The starting design was a 63-residue minibinder against the SIMPL domain-containing protein of Bacillus weihaiensis.

Target: MVYFSHPNLLRNQPQPGHHKLEVEGVGSISVKPDIAIITLGVITESENVQNAQTQNTMKMNKVLQALDEVGVNQEQIQTLTFTIQPIYQYVDGEQIFKGYKVQHILEITVTDLSQTGEIYQAAISVGANIVDNIRYDLSDKMKEKSYQQALILALNQATLKAQTITHSLGVSLLPIPIKITENSSPHTAKSSPIHYSSMETAPPIQERDIKIEATLDVLYYYGQ

Starting binder: MRRRRRRRWRVVAENEFPGFTFIIEKNLDTNRQRFVIEFPDGGEKVADDLEEAIDLLIELIEQ

The predicted pose of the binder on its target:
């Protein structure tokens, strides 16, 4: 028996790239918020819609002035909702019109987190009578920056997986991927919801961290 | 023919009224808001000023 038949040198050697390996890489970072979002506003009611609106505008102007006095720029303030709704009273199953409710809700983006309480208090002391929770978030710039870091981690994980698998098979990984599919976006935040209204103490500061996650599918060739 | 919104505008809030819809949009480039009243026949009124938009809303509600 000839040993030449054991090593099949005449056998069709697969080119690098005939064998494919697809792995998923997930990168995740936790980032401290760099902004706060305050949601608050004014409700007014009157039998006359024009009166309800005039009262609403007057109170909202006081809120906007108070925000200006504590250093909140107009670019930080947006209208989240504005609604006008009829009010009904039900008497013996009959619907009786009682007037209008005007609601104007602001969204205030706070970039100096140390000012969040002062800004909130300024608004409610002069006329804001709709009080919502303060939400901590990432600015668009921070979301994009953090997502770039998550992408790096995702690719590193995919690379490590591919290297581990090919090493275990005793084959060589071609290190340049032939295809990368991005299955995520910078708009995704992966924080666990916490019901703050049911807690007796303020949550620890690390519970405010926002998770940014990137997911890649990465295709490699490998060969002998 | 419906008036086409520019692709750089994002809807922030949409409130239905009898006979029209009130829409708040944000410009993705400038972060400025505009206010749109949209009718079932595809007609629109657009205001860059909330006060103007509110005046139109009240006028429509009182009809």
């Amino acid at each position: 028996m000839v040993y030449f038949s054991h090593p099949n040198l005449l056998r069709n050697q697969p080119q690098p790239g005939h064998h494919k390996l697809e792995v998923e890489g997930v990168g995740s970072i936790s980032v401290k918020p760099d902004i706060a979002i305050i949601t608050l506003g004014v409700i007014t009611e009157s039998e006359n819609v024009q009166n309800a609106q005039t009262q609403n505008t007057m109170k909202m102007n006081k809120v906007l002035q108070a925000l200006d006095e504590v250093g909140v720029n107009q670019e930080q303030i947006q209208t989240l909702t504005f609604t006008i709704q009829p009010i009904y009273q039900y008497v013996d199953g009959e619907q009786i019109f009682k007037g209008y409710k005007v609601q104007h809700i602001l969204e205030i983006t706070v970039t100096d987190l140390s000012q969040t309480g002062e800004i909130y208090q300024a608004a409610i002391s002069v006329g804001a009578n709709i009080v919502d929770n303060i939400r901590y978030d990432l600015s668009d710039k921070m979301k994009e920056k953090s997502y770039q870091q998550a992408l790096i981690l995702a690719l590193n994980q995919a690379t490590l997986k591919a290297q581990t698998i090919t090493h275990s098979l005793g084959v060589s990984l071609l290190p340049i991927p032939i295809k990368i599919t991005e299955n995520s976006s910078p708009h995704t935040a992966k924080s666990s919801p916490i019901h703050y209204s049911s807690m007796e103490t303020a949550p620890p500061i690390q519970e405010r961290d926002i998770k940014i996650e990137a997911t890649l599918d990465v295709l490699y060739y490998y060969g002998q | 023919m419906r008036r086409r919104r520019r692709r750089r505008w994002r809807v922030v809030a949409e409130n239905e009224f009898p006979g029209f819809t009130f829409i708040i949009e944000k410009n993705l480039d400038t972060n400025r808001q505009r206010f749109v009243i949209e009718f079932p026949d595809g007609g629109e009124k657009v205001a860059d000023d909330l006060e103007e938009a509110i005046d139109l809303l009240i006028e429509l509600i009182e009809q």

Three binder strands met the target strand running from Q78 to Q85, while the binder's helix lay against target V49, Q53, F82, I84 and Y100. All structures and outcomes described here were computed, and none was tested experimentally. Each variant was compared with the baseline, the best design up to that point.

## Variant 1: F22->K

Binder F22, in strand 2, rested against target F82. For F22->K, the predicted outcome was a loss of affinity. No reliable pose emerged; a charged lysine probably made a poor partner for the aromatic ring.

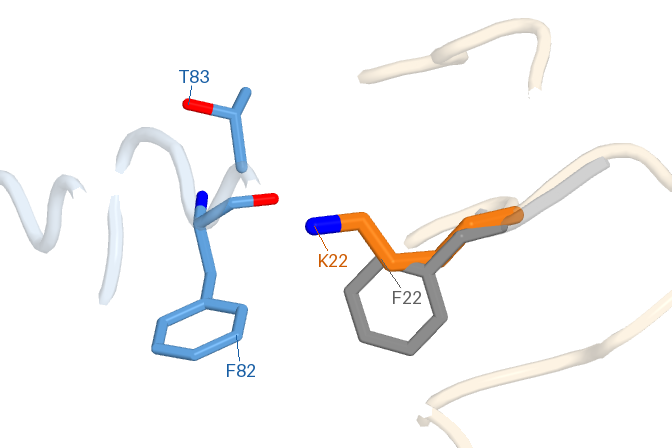
F22->K overlaid on the baseline pose, with the old side chain gray, the new one orange and target F82 and T83 blue. These views use one predicted model apiece and draw its polar contacts as dashes; some don't hold up in repeat predictions, and the text doesn't count them.

## Variant 2: I58->A

Binder I58, in the helix, contacted target V49 and Q53. Under I58->A, the modelled interface became far weaker. The binder could not be placed with confidence, suggesting that alanine was too small to support the packing between helices.

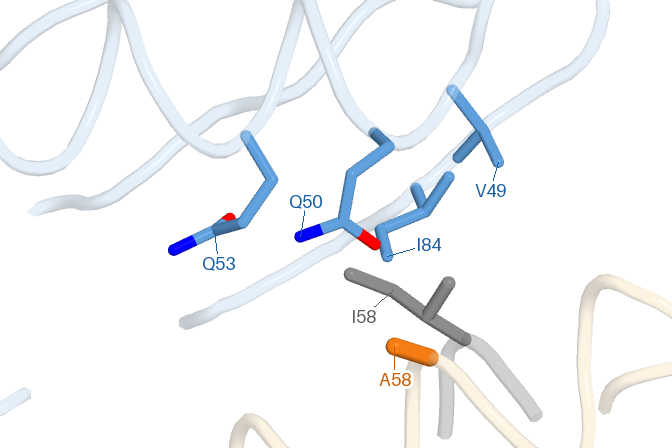
I58->A overlaid on the baseline pose, near target V49, Q50, Q53 and I84.

## Variant 3: F22->L

Leucine replaced binder F22, the ring lying against target F82. This substitution was expected to weaken binding. The pose was uncertain even with a hydrophobic replacement, so the size or flat face of phenylalanine probably mattered.

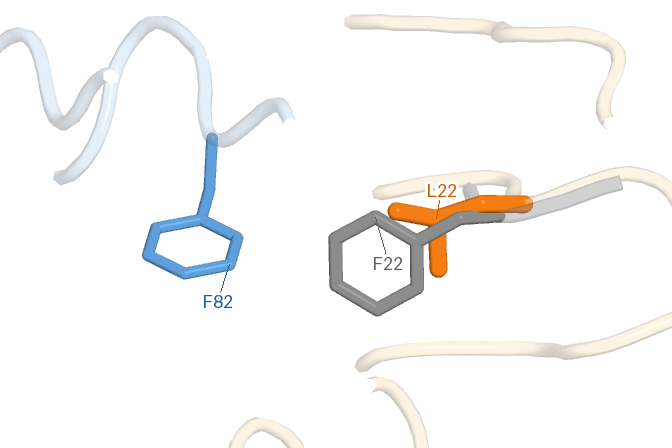
F22->L overlaid on the baseline pose, beside target F82.

## Variant 4: A13->H

Binder A13, in strand 1, only grazed target L80. For A13->H, the prediction was a gain of affinity, and this variant became the baseline. H13 lay against target T81 and hydrogen-bonded to the F82 backbone. Binder N15 now bonded to the target I84 backbone, and binder L50 reached target T79. The larger, polar ring apparently seated the binder better along the target strand.

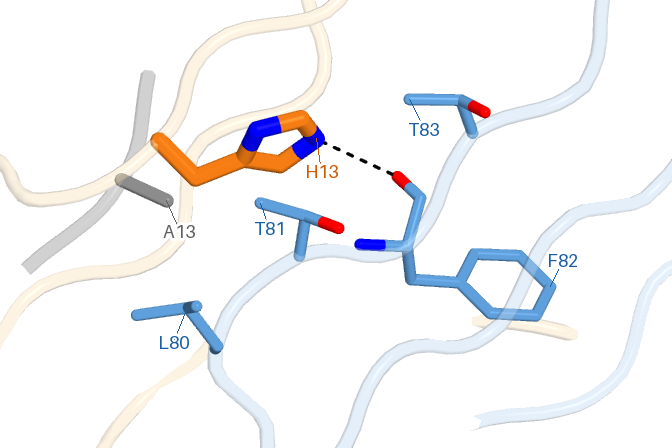
A13->H beside target L80, T81, F82 and T83.

## Variant 5: N31->K

Binder N31, in strand 3, formed a backbone hydrogen bond to target Q78. Under N31->K, the computed interface was about as strong as before, and N31 stayed. Lysine kept that bond and added a salt bridge with target D140, whose benefit may have been offset by the cost of desolvating the charges.

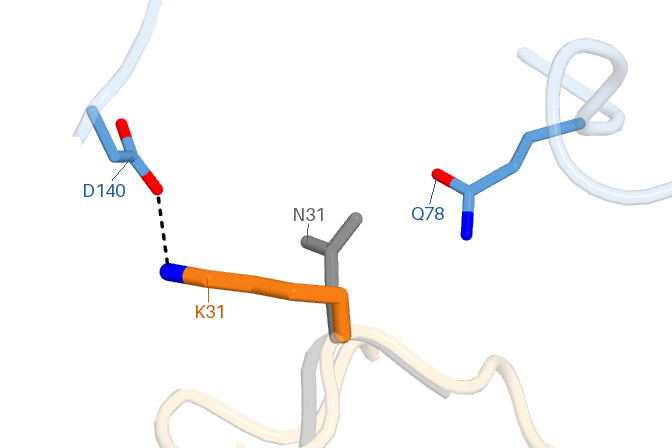
N31->K with target Q78 and D140.

## Variant 6: N15->L

Binder N15, in strand 1, touched target T83 and hydrogen-bonded to the I84 backbone. N15->L was expected to weaken binding greatly. No dependable pose was found, plausibly because the leucine side chain cannot form hydrogen bonds.

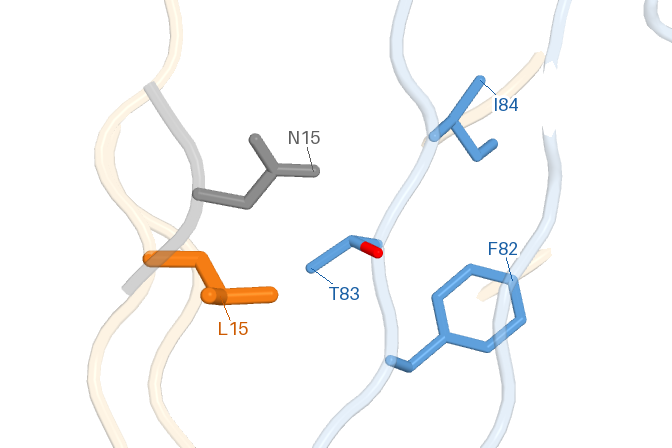
N15->L beside target F82, T83 and I84.

## Variant 7: V12->I

Binder V12, in strand 1, had no persistent contact with the target. The predicted outcome of V12->I was higher affinity, and the substitution was carried forward. I12 brushed target T79 and L80. Its extra carbon may have improved the fit, although such light contacts offered only a partial explanation.

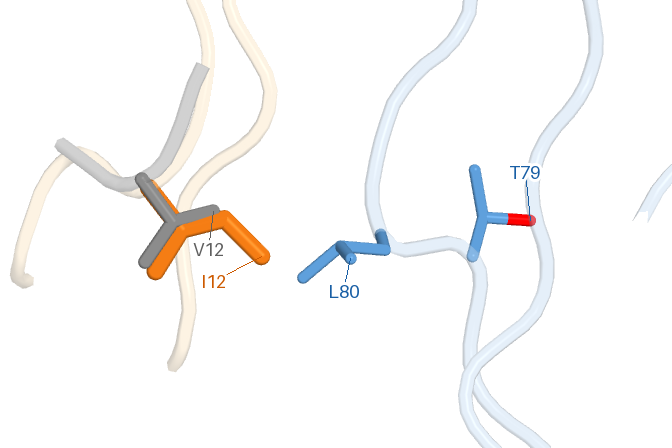
V12->I near target T79 and L80.

## Variant 8: E62->P

Binder E62, near the end of the helix, leaned on target V49. Under E62->P, the modelled interface became weaker. Proline exchanged that contact for a backbone hydrogen bond to target Y100, which presumably did not compensate for lost packing or a distorted helix end.

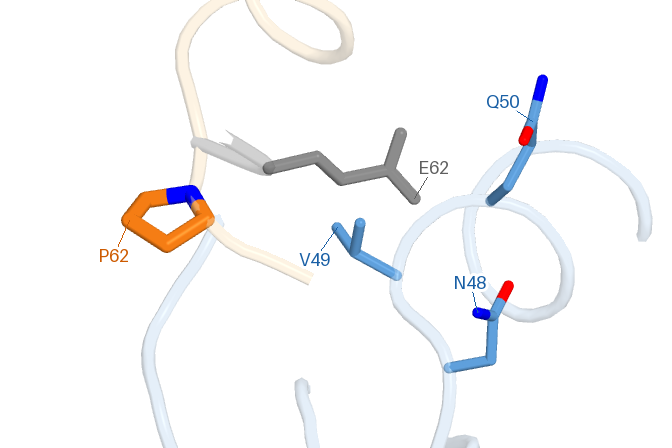
E62->P near target N48, V49 and Q50.

## Variant 9: H13->A

Binder H13 contacted target T81 and F82 and hydrogen-bonded to the F82 backbone. Reverting it to alanine was expected to weaken binding sharply. A13 merely skimmed target L80, and a hydrogen bond from binder K26 to target Q78 disappeared, consistent with histidine acting as an anchor.

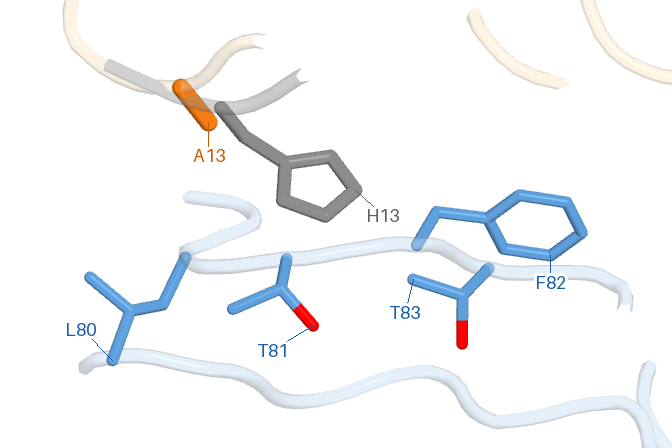
H13->A beside target L80, T81, F82 and T83.

## Variant 10: I12->L

Binder I12 lightly touched target T79 and L80. For I12->L, the prediction was a large loss of affinity. Leucine made no lasting contact, binder H13 gave up its packing and hydrogen bond at target F82 while gaining contact with T83, and binder N15 lost its bond to target I84. Valine and isoleucine are both beta-branched and favor strands, so leucine may have unsettled strand 1.

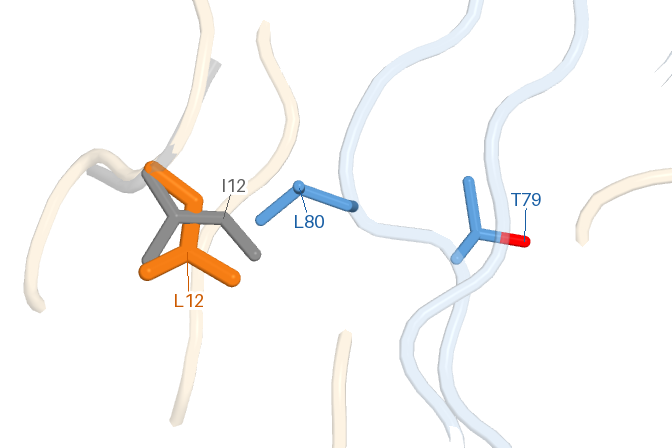
I12->L near target T79 and L80.

## Variant 11: I24->S

Binder I24, in strand 2, sat against target T81. Under I24->S, the computed interface became much weaker. Serine had no stable target contact, binder H13 and F22 both disengaged from target F82, and H13 picked up target T83. The hydrophobic bulk of isoleucine probably helped hold these neighbors in position.

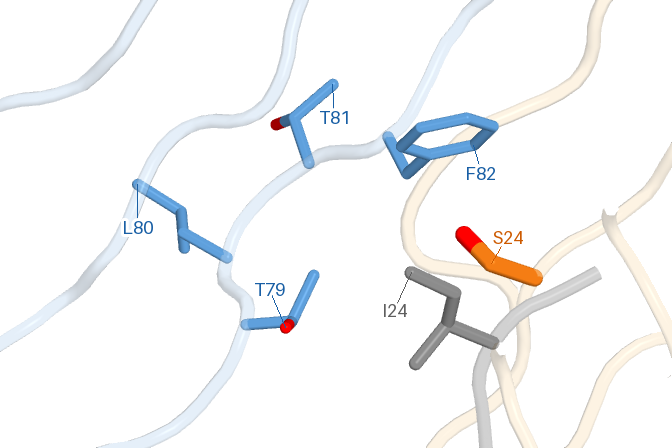
I24->S with target T79, L80, T81 and F82.

## Variant 12: H13->P

Proline replaced binder H13, which engaged target T81 and F82. The substitution was expected to impair binding severely. The binder's placement became uncertain, probably because proline both removed the polar ring and disrupted the strand backbone.

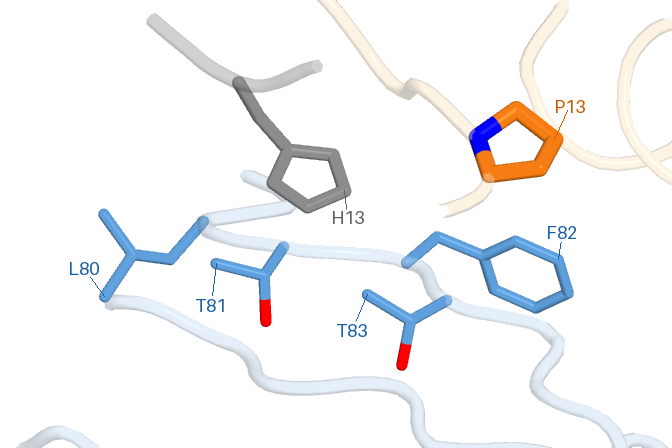
H13->P overlaid on the baseline pose, along target L80 to T83.

## Variant 13: Q33->Y

Binder Q33, in strand 3, contacted target Q78 and hydrogen-bonded to the T79 backbone. For Q33->Y, the predicted outcome was a steep drop in affinity. No reliable pose remained; the bulky, rigid ring likely could not reproduce the bond made by a flexible amide.

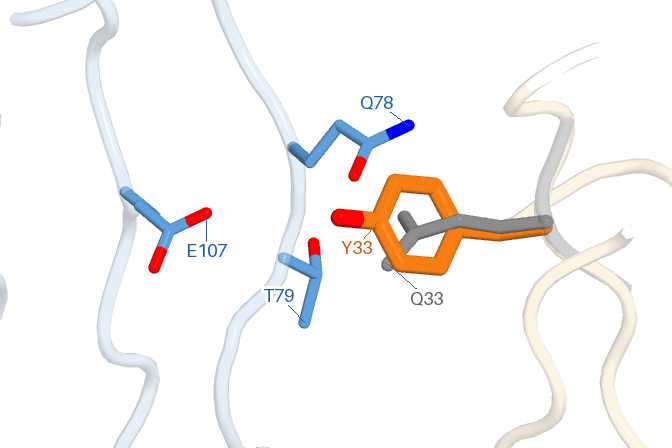
Q33->Y overlaid on the baseline pose, near target Q78, T79 and E107.

## Variant 14: H13->W

Binder H13, lying against target T81 and F82, was changed to tryptophan. Under H13->W, the modelled interface became far weaker. W13 kept the bond to the target F82 backbone and contacted T81 and T83, and binder L50 reached target H104. However, binder N15 and K26 lost their bonds to target I84 and Q78, respectively, suggesting that the larger ring pushed the interface out of alignment.

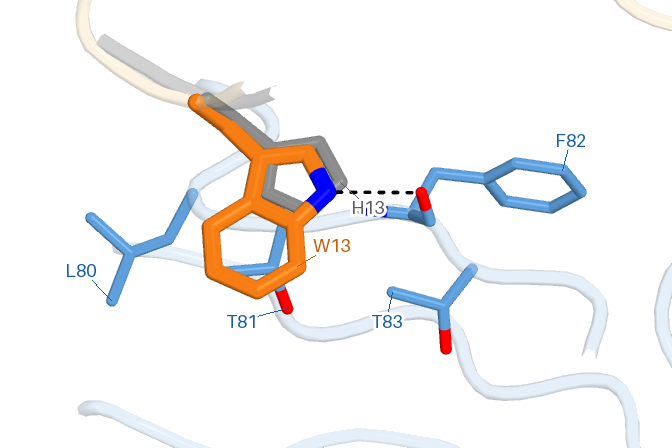
H13->W beside target L80, T81, F82 and T83.

## Variant 15: N15->Q

Binder N15 rested on target T83 and bonded to the I84 backbone. N15->Q was expected to improve binding, and it joined the baseline. Glutamine made the same contacts, so these did not explain the gain; its extra length may have eased the hydrogen-bond geometry.

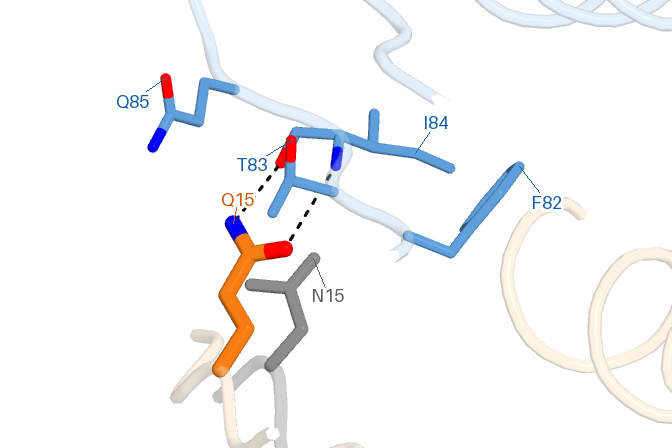
N15->Q beside target F82, T83, I84 and Q85.

## Variant 16: K45->I

Binder K45, in strand 4, made no sustained contact with the target. For K45->I, the prediction was essentially unchanged affinity, and lysine was retained. Isoleucine likewise found no partner, as would be expected away from the interface.

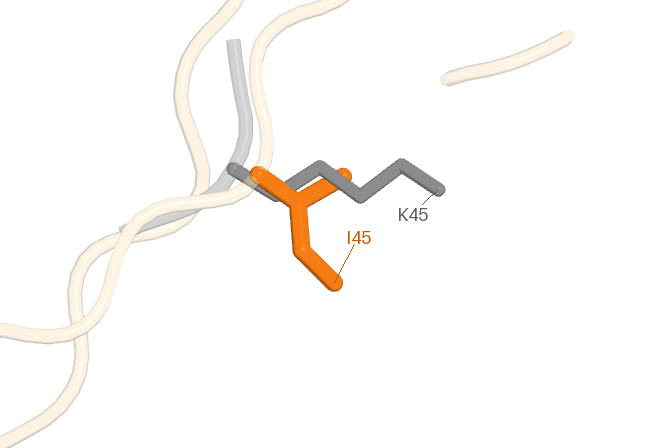
K45->I, with no target residue near enough to be drawn.

## Variant 17: E51->Q

Binder E51, in the helix, had no consistent partner on the target. Under E51->Q, the computed interface became neither clearly stronger nor weaker, and the baseline stood. Glutamine grazed target Q53 and T57, apparently too lightly to matter.

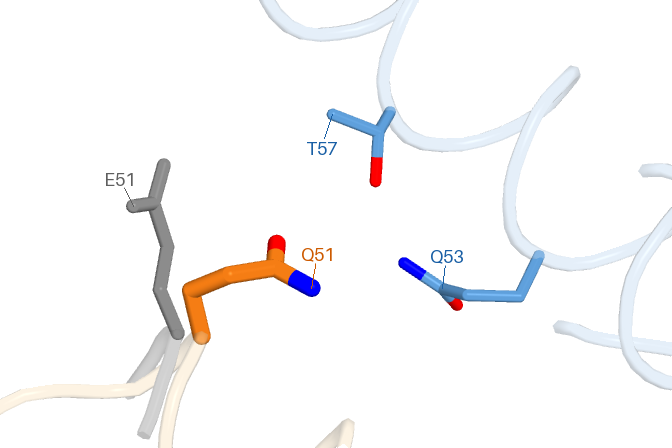
E51->Q near target Q53 and T57.

## Variant 18: Q15->H

Binder Q15 contacted target T83 and hydrogen-bonded to the I84 backbone. Q15->H was expected to leave binding about as it was, and glutamine was kept. Histidine preserved both interactions, suggesting that its ring could stand in for the amide.

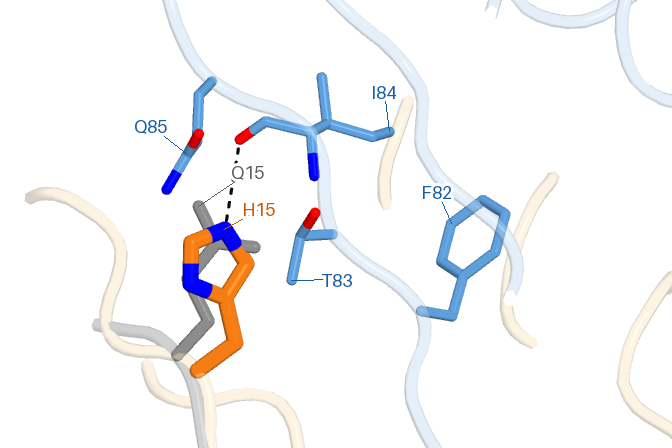
Q15->H beside target F82, T83, I84 and Q85.

## The final design

The best design was variant 15, which combined V12->I, A13->H and N15->Q, all in strand 1. It had a confidently modelled interface and was predicted to bind far better than the starting design.

Final binder: MRRRRRRRWRVIHEQEFPGFTFIIEKNLDTNRQRFVIEFPDGGEKVADDLEEAIDLLIELIEQ

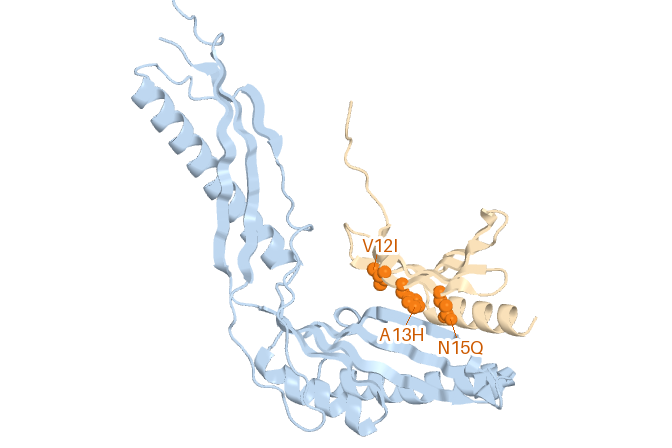
The final complex, with the target pale blue, the binder pale orange and side chains that differ from the start as orange spheres.

The predictions favored a binder that hydrogen-bonded to the target strand's backbone at T79, F82 and I84. These bonds came, respectively, from glutamine at binder position 33, histidine at 13, and glutamine or histidine at 15. Binder position 12 favored a beta-branched residue, preferably isoleucine.

Around these bonds, the models favored hydrophobic packing: phenylalanine at binder position 22 against target F82, isoleucine at 24 against target T81, and isoleucine at 58 against the target helix bearing V49 and Q53. Binder F17, L50, I54, L57 and I61 completed this surface but were never varied.

The changes predicted to be worth avoiding were shrinking or charging the tested hydrophobic residues, and placing leucine at binder position 12 or 15, alanine or tryptophan at 13, tyrosine at 33, or proline at 13 or 62. The substitutions tried at 31, 45 and 51 made little predicted difference, even when one added a salt bridge.